# Substitutions in a minibinder against an Ochrophyta SET domain protein

The starting design is a 70-residue, three-helix minibinder that lies across strands and loops of its target, a SET domain-containing protein from Ochrophyta. Every structure and outcome here is computed, and none rests on a binding measurement.

Target sequence, possibly one domain of the protein: MSSCPPTFDIRTSPGKGLGVYTLIPLPLHAPIGDYEGELLTKDEKDRRYLPSRKNDRTKEDERWLESRKERGQTAKGDYIFGVGDVYVDAEDTECGNWARYLNHDNAPNLRVKSLEVGMDGRPRVWFVANRDIKEGEELCFDYGEGYWMEGDVVA

Starting binder: NINKEMSELARKFNEVLELVSPEKREKFMKEYEEIEVEFMASADEEEDKKLIKKFAKLVESVEKMAKKEQ

The two are predicted to dock like this:
Amino acid sequence: MSSCPPTFDIRTSPGKGLGVYTLIPLPLHAPIGDYEGELLTKDEKDRRYLPSRKNDRTKEDERWLESRKERGQTAKGDYIFGVGDVYVDAEDTECGNWARYLNHDNAPNLRVKSLEVGMDGRPRVWFVANRDIKEGEELCFDYGEGYWMEGDVVA
Amino acid sequence: NINKEMSELARKFNEVLELVSPEKREKFMKEYEEIEVEFMASADEEEDKKLIKKFAKLVESVEKMAKKEQ
């Protein structure tokens, strides 16, 4: 897990595994941070995670999947953010950051901003406070804002 | 949707920038960088809408330069 800001704490979220909590108050519109991960095309994402695409897997895909298993990790595609036709995959914790632990809420305190092509040619996914957030609150966003979830069907 | 509009402008910017001579690209790239930084720091949707207009004008400037060089 790469650098967690000292103002945040990753700890148990009741009923949700781990979650991210703020140790300081955060005002409305405060910048929170980026969602980091491995950049995948749709085809690369599909080869990893869709059962219908397993026969299309390259040796690299198979090695990647084996590495998840060797590390005691699942490869279900639980940590993927889609921005247009590009995907930011944080399944491998060496590629992802603390933002992979952000949980869903139907009344979230974060909103998502994104840019499919930034100045360096790479996508960015960025979180911003959507209200005043008190010290000790769990930070959550609405996974429907681009997060790839089990059961999503891409046309 | 603000995120989609910004992304579409970014795609178009990069497409038209390829038509501009390399020595003139740096100026436009600096303006693009400023817009990205402002978008990441933007406080609300009204600021985002202003950035969309600013970005669109930048794309127009690049298009004009590309036509002038043809």
């Amino acid at each position: 897990m790469s650098s967690c800001p000292p103002t945040f704490d990753i700890r148990t979220s009741p009923g949700k595994g781990l979650g991210v909590y703020t140790l300081i108050p955060l005002p409305l519109h405060a910048p929170i941070g980026d969602y980091e991960g491995e950049l995948l095309t749709k085809d690369e994402k599909d080869r990893r995670y869709l059962p219908s695409r397993k026969n299309d897997r390259t040796k690299e895909d198979e090695r990647w999947l084996e590495s998840r298993k060797e590390r005691g990790q699942t490869a279900k595609g639980d940590y993927i953010f889609g921005v247009g036709d590009v995907y930011v995959d944080a399944e491998d914790t060496e590629c992802g950051n603390w933002a992979r632990y952000l949980n869903h809420d139907n009344a979230p305190n974060l909103r998502v901003k994104s840019l499919e092509v930034g100045m360096d040619g790479r996508p960015r996914v960025w979180f911003v406070a959507n209200r005043d957030i008190k010290e000790g609150e769990e930070l959550c966003f609405d996974y429907g804002e681009g997060y790839w979830m089990e059961g999503d069907v891409v046309a | 949707n603000i995120n989609k509009e910004m992304s579409e402008l970014a795609r178009k910017f990069n497409e038209v920038l390829e038509l501009v001579s390399p020595e003139k690209r740096e100026k436009f790239m600096k303006e693009y960088e400023e817009i990205e930084v402002e978008f990441m720091a933007s406080a609300d949707e009204e600021e985002d809408k202003k950035l969309i207009k600013k970005f669109a004008k930048l794309v127009e400037s690049v298009e004009k330069m590309a036509k002038k060089e043809q």

On the binder's first helix, Asn3, Ser7 and Arg11 make polar contacts along the target's Val112 to Glu116 stretch. The second helix rests on target Leu115, Met119, Arg124 and Trp126, with its Phe39 against Lys113. The following loop reaches target His29 and Arg111, and Asp48 on the third helix pairs with Lys113.

Each candidate carries binder substitutions made in the incumbent, the best design so far, and is compared with it.

## Ser7Met + Arg11Gln

What happens when these first-helix positions change together? The pair is predicted to be harmful. In the incumbent, Ser7 hydrogen-bonds to the backbone of target Glu116, while Arg11 forms a salt bridge with its side chain. The candidate has no reliable placement. Losing the hydroxyl, the charge or both could be responsible.

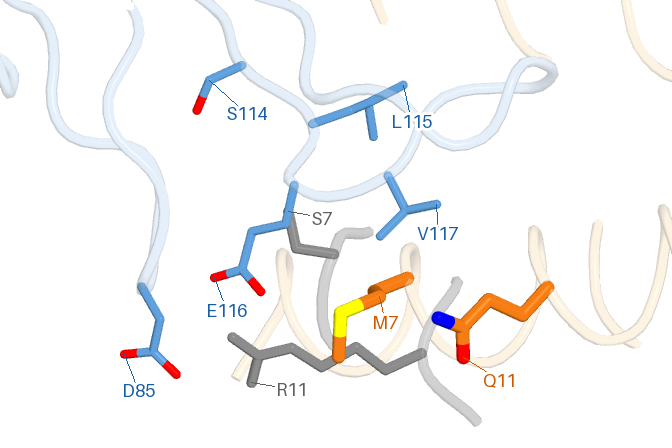
Ser7Met + Arg11Gln near target Leu115, Glu116 and Val117, with old side chains gray, new ones orange and target residues blue. The close-ups each come from a single predicted structure, whose polar contacts are dashed; the text counts only contacts that most of the models share.

## Ala10Tyr

How does a tyrosine fare at position 10? It is predicted to be harmless, with no clear gain. Ala10 only grazes target Leu115 and Val117, whereas the ring lies against Val117, Gly118 and Met119. The binder shifts, however, and its Asn3 trades contacts at target Val112 and Lys113 for others at Leu115 and Glu116. These effects may cancel, and the incumbent stays.

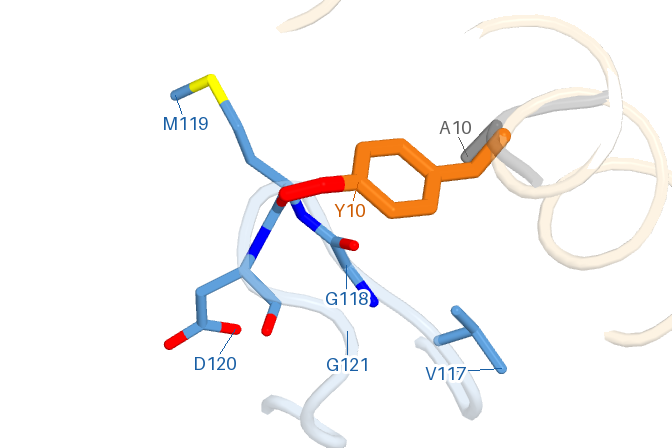
Ala10Tyr beside target Val117, Gly118 and Met119, with the old binder laid onto the new pose.

## Glu45Pro

What does proline do in the third helix? This substitution is predicted to be helpful. Glu45 has no lasting contact, but Pro45 rests against target Arg111, and binder Ala43 now touches Val128. Proline often suits the start of a helix, so it may steady the backbone while adding packing. The candidate becomes the incumbent.

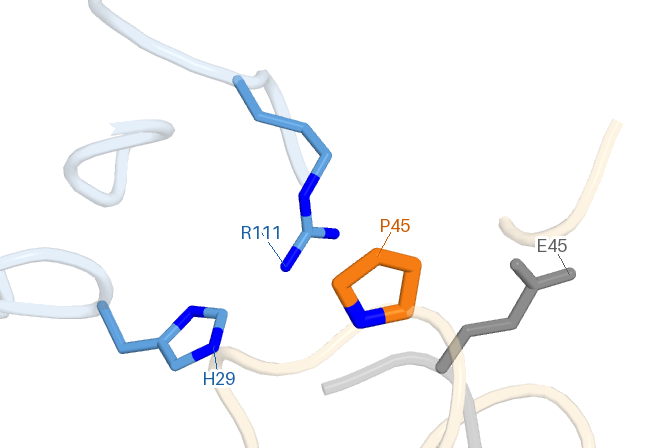
Glu45Pro with target His29 and Arg111.

## Phe39Leu

Can leucine stand in for phenylalanine? The swap is predicted to be very harmful. Phe39 packs against target Lys113 and Trp126, and its backbone hydrogen-bonds to Lys113. With leucine, the binder's position becomes uncertain. A broad, flat ring probably fits between the lysine chain and the tryptophan better than a smaller, branched group.

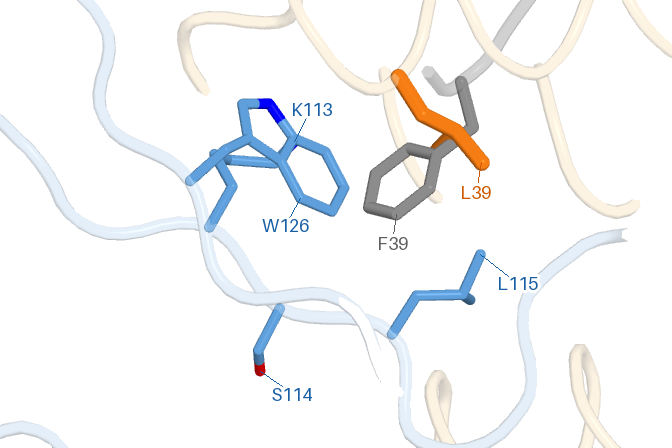
Phe39Leu near target Lys113, Leu115 and Trp126.

## Asp48Gly

What follows from removing the side chain at position 48? The change is predicted to be harmful. Asp48 forms salt bridges with target Arg111 and Lys113 in the incumbent, and the glycine candidate finds no dependable pose. The missing negative charge is a likely cause, though glycine can also loosen a helix.

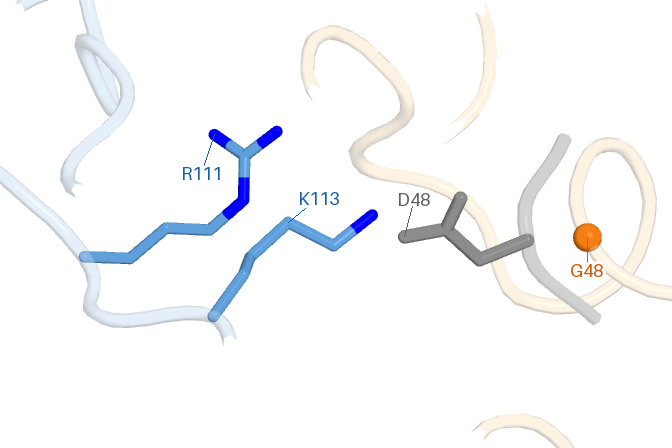
Asp48Gly facing target Arg111 and Lys113.

## Asn3Met

How does methionine do near the binder's N terminus? Asn3Met is predicted to be harmful. The asparagine hydrogen-bonds to the backbone of target Val112 and Ser114 and lies against Lys113 and Ser114. Methionine has no amide to offer this strand, which may be why the candidate cannot be placed with confidence.

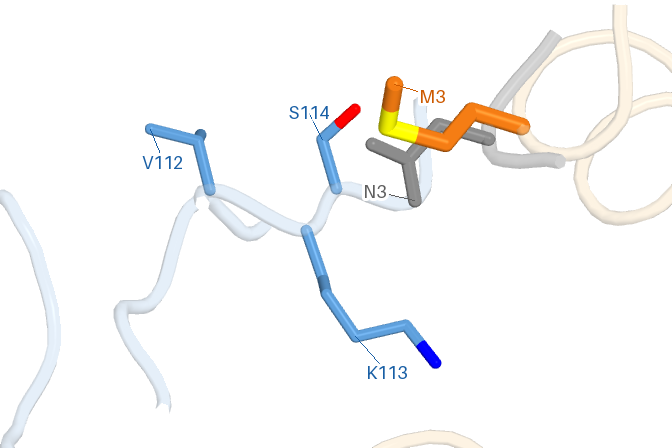
Asn3Met alongside target Val112, Lys113 and Ser114.

## Phe39Leu + Asp44His

What if Leu39 comes with a histidine in the loop? The combination is predicted to be very harmful. It replaces both the ring against target Lys113 and Trp126 and an aspartate that touches target His29, and no convincing pose emerges. Phe39Leu alone already carries a large penalty, so the histidine's own effect is unknown.

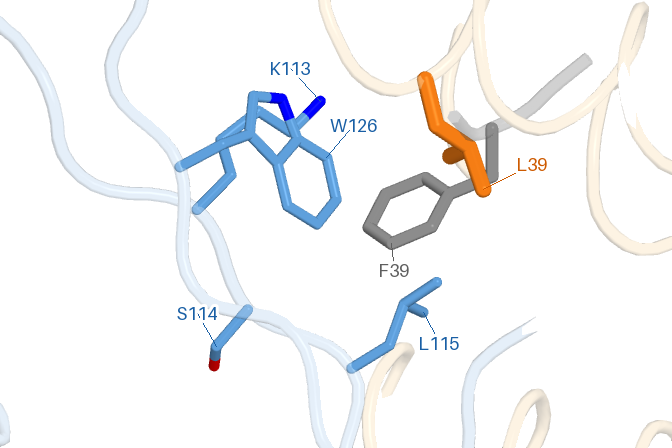
The Phe39Leu substitution of this pair, near target Lys113 and Trp126.

## Asp48Met

Does a long, neutral side chain suit position 48? Methionine is also predicted to be harmful, and the docking is again uncertain. It is comfortable in helices but cannot form salt bridges with target Arg111 and Lys113. Since glycine and methionine both fall short, the lost charge is the simplest explanation.

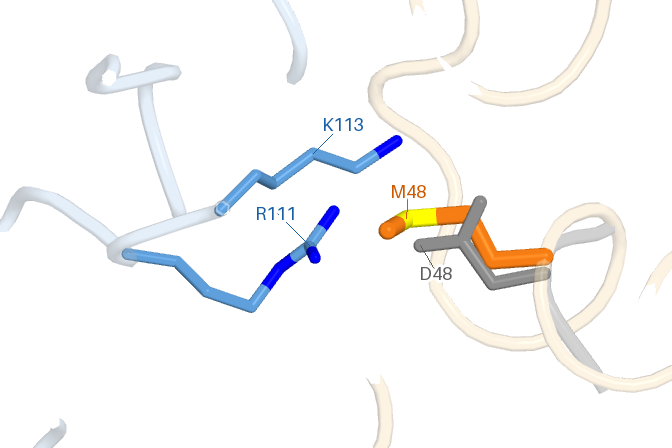
Asp48Met near target Arg111 and Lys113, with the candidate laid onto the incumbent's pose.

## Ser42Glu

What does an added acid do in the loop? It is predicted to be very helpful. The backbone of Ser42 hydrogen-bonds to target Lys113, and that of Glu42 reaches Arg111 as well. Binder Phe39 gains packing on Leu115 and Met40 a backbone hydrogen bond to Trp126, while Ala43 leaves Val128. No salt bridge from Glu42 appears, but its charge may help seat the loop by this basic patch. This candidate takes over as incumbent.

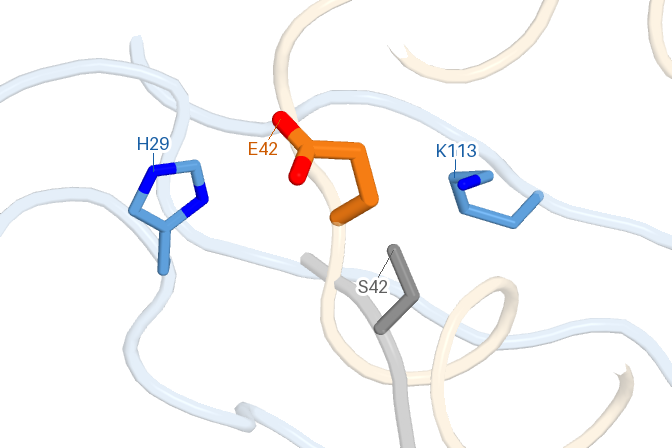
Ser42Glu with target His29 and Lys113.

## Lys12Leu

How does leucine fare at position 12? The substitution is predicted to be harmful. Neither side chain at this first-helix site keeps contact with the target, and the only difference is that binder Ala43 touches target Val128 again. The contacts do not explain the result.

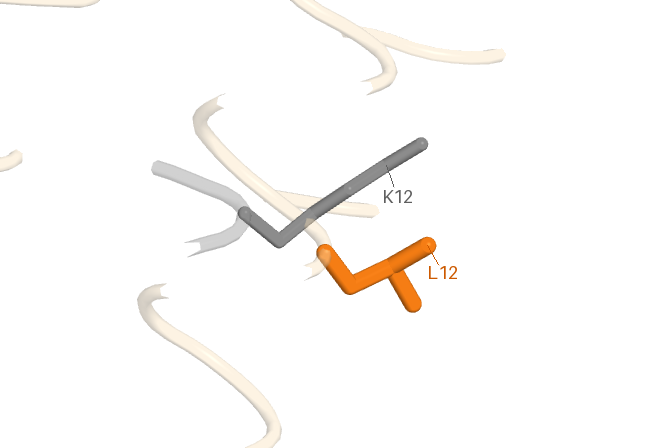
Lys12Leu, with no target residue close enough to draw.

## Pro45Glu

What happens if position 45 returns to glutamate? Reverting is predicted to be harmful. Packing on target Arg111 disappears, as do binder Phe39's contact with Leu115 and Met40's backbone bond to Trp126, although Ala43 regains Val128. Those last two losses are contacts that arrived with Glu42, suggesting that the proline helps support them.

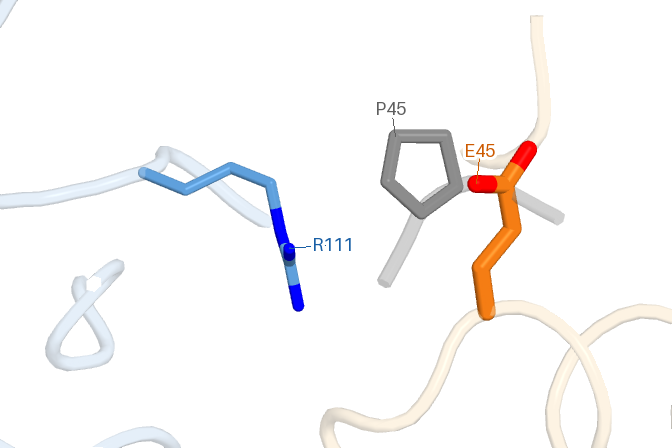
Pro45Glu next to target Arg111.

## Arg11Asn + Ala43Leu

How do a shorter residue at 11 and a larger one at 43 combine? Together they are predicted to be very harmful. In the incumbent, Arg11 forms salt bridges with target Asp85 and Glu116. Ala43 sits against target His29, its backbone bonded to His29 and Arg111. The candidate has no trustworthy pose. Lost charge or a crowded loop could explain this, and the two cannot be separated here.

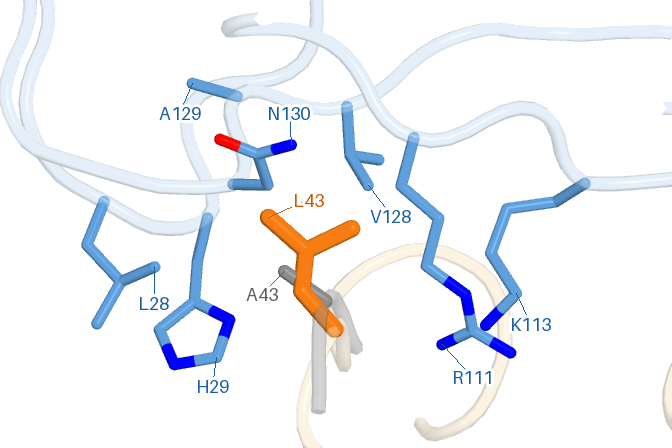
Ala43Leu among target His29, Arg111, Val128 and Asn130, with the candidate laid onto the incumbent's pose.

## Phe39Ile

What about isoleucine at position 39? Like leucine, it is predicted to be very harmful. The incumbent's ring now touches target Lys113, Leu115 and Trp126, and without it the placement is unresolved. Both aliphatic replacements fare badly, which suggests that the site needs the ring's size and shape as well as hydrophobicity.

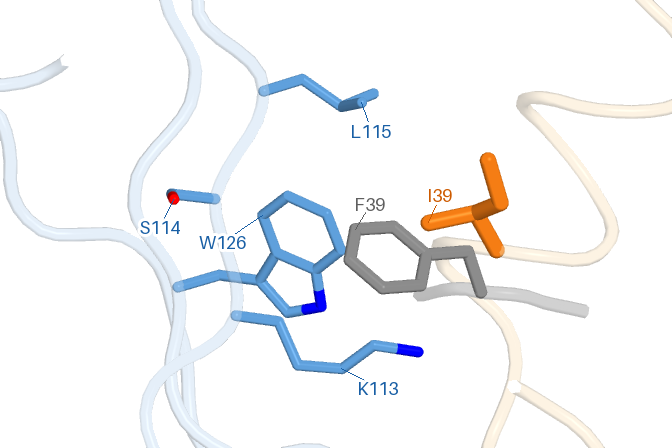
Phe39Ile near target Lys113, Leu115 and Trp126.

## Glu42Ala

Can alanine do the job at position 42? This change is predicted to be harmful. The backbone keeps its bond to target Lys113 but loses the one to Arg111. Binder Phe39 leaves Leu115, Met40 loses its bond to Trp126, and Ala43 loses its bond to His29 while touching Val128. Alanine thus resembles serine, supporting the idea that the glutamate side chain helps position the loop.

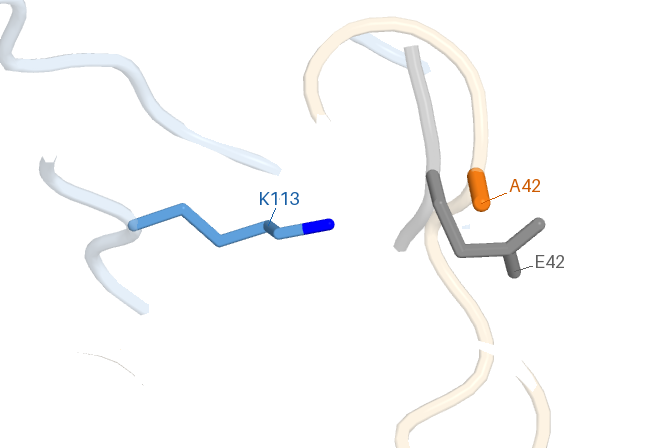
Glu42Ala by target Lys113, with the old binder laid onto the new pose.

## Ser7Leu

What does leucine do at position 7? Ser7Leu is predicted to be very harmful. It still packs against target Glu116 but cannot make serine's hydrogen bond to that backbone. Binder Tyr32 also loses its bond to Val117, and Ala43 its bond to Arg111, while gaining contact with Asn130. A small, polar residue seems to fit best, consistent with the earlier pair containing Ser7Met.

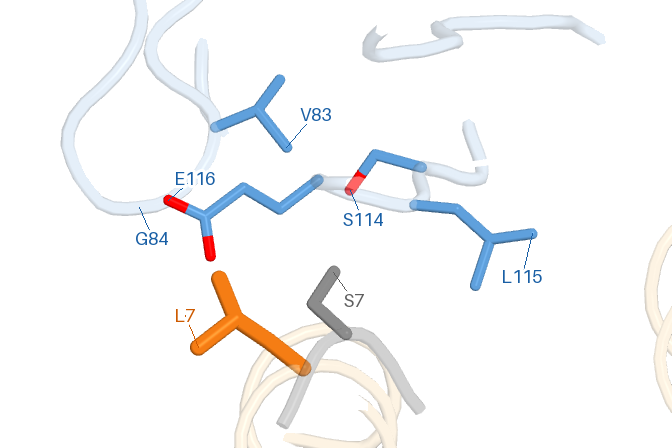
Ser7Leu near target Gly84, Leu115 and Glu116.

## Leu17Ala + Glu36Leu

What comes of changing the first and second helices together? This pair is predicted to be very helpful. Position 17 has no stable target contact before or after. Glu36 touches target Leu115 and Met119 and hydrogen-bonds to the Met119 backbone, whereas Leu36 simply packs on Met119. Binder Met40 moves from Arg124 to Met119, and Tyr32 loses its contacts with Val117 and Met119. A more nonpolar surface around the target methionine may account for the gain, but neither substitution is tested alone. Both are kept.

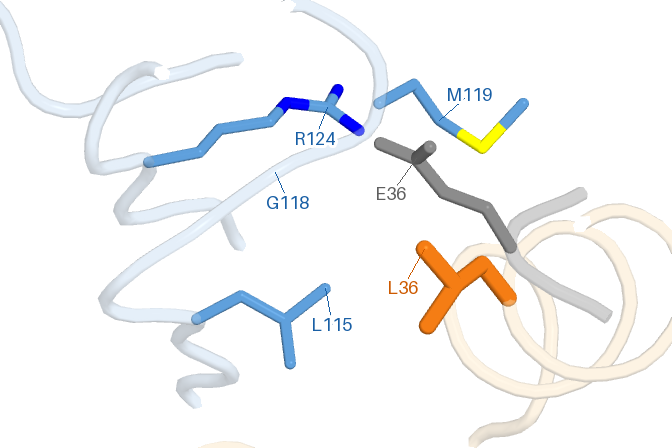
Glu36Leu with target Leu115, Gly118, Met119 and Arg124.

## The resulting design

The best design overall carries Leu17Ala + Glu36Leu + Ser42Glu + Glu45Pro. It is predicted to be far better than the start, with a confidently modelled interface.

Final binder: NINKEMSELARKFNEVAELVSPEKREKFMKEYEEILVEFMAEADPEEDKKLIKKFAKLVESVEKMAKKEQ

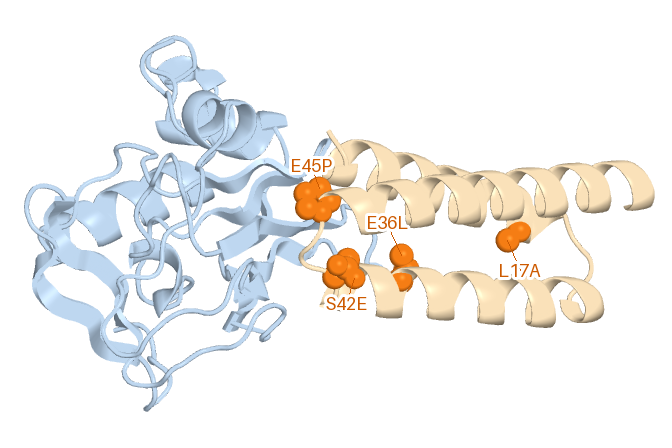
The whole final complex, with the target pale blue, the binder pale orange and side chains that differ from the start as orange spheres.

## What this target wants from a binder

At the center, the predictions favor an aromatic ring, binder Phe39, against target Lys113, Leu115 and Trp126. Nearby, binder Leu36 and Met40 give target Met119 nonpolar company, although the evidence for Leu36 comes only from a pair.

Around target Arg111 and Lys113, they favor acidic Asp48 and Glu42, with Pro45 packing on the arginine. Binder Ala43 adds backbone bonds to His29 and Arg111. Along target Val112 to Glu116, they favor the short hydrogen-bonding side chains of Asn3 and Ser7. Binder Arg11 supplies a positive partner for Glu116, though neither it nor Ala43 is varied alone.

The predictions argue against leucine or isoleucine at binder position 39, neutral residues at 42 or 48, bulky nonpolar residues at 3 or 7, and leucine at 12. Extra contact is no guarantee of progress, since tyrosine at position 10 touches more of the target without a predicted benefit.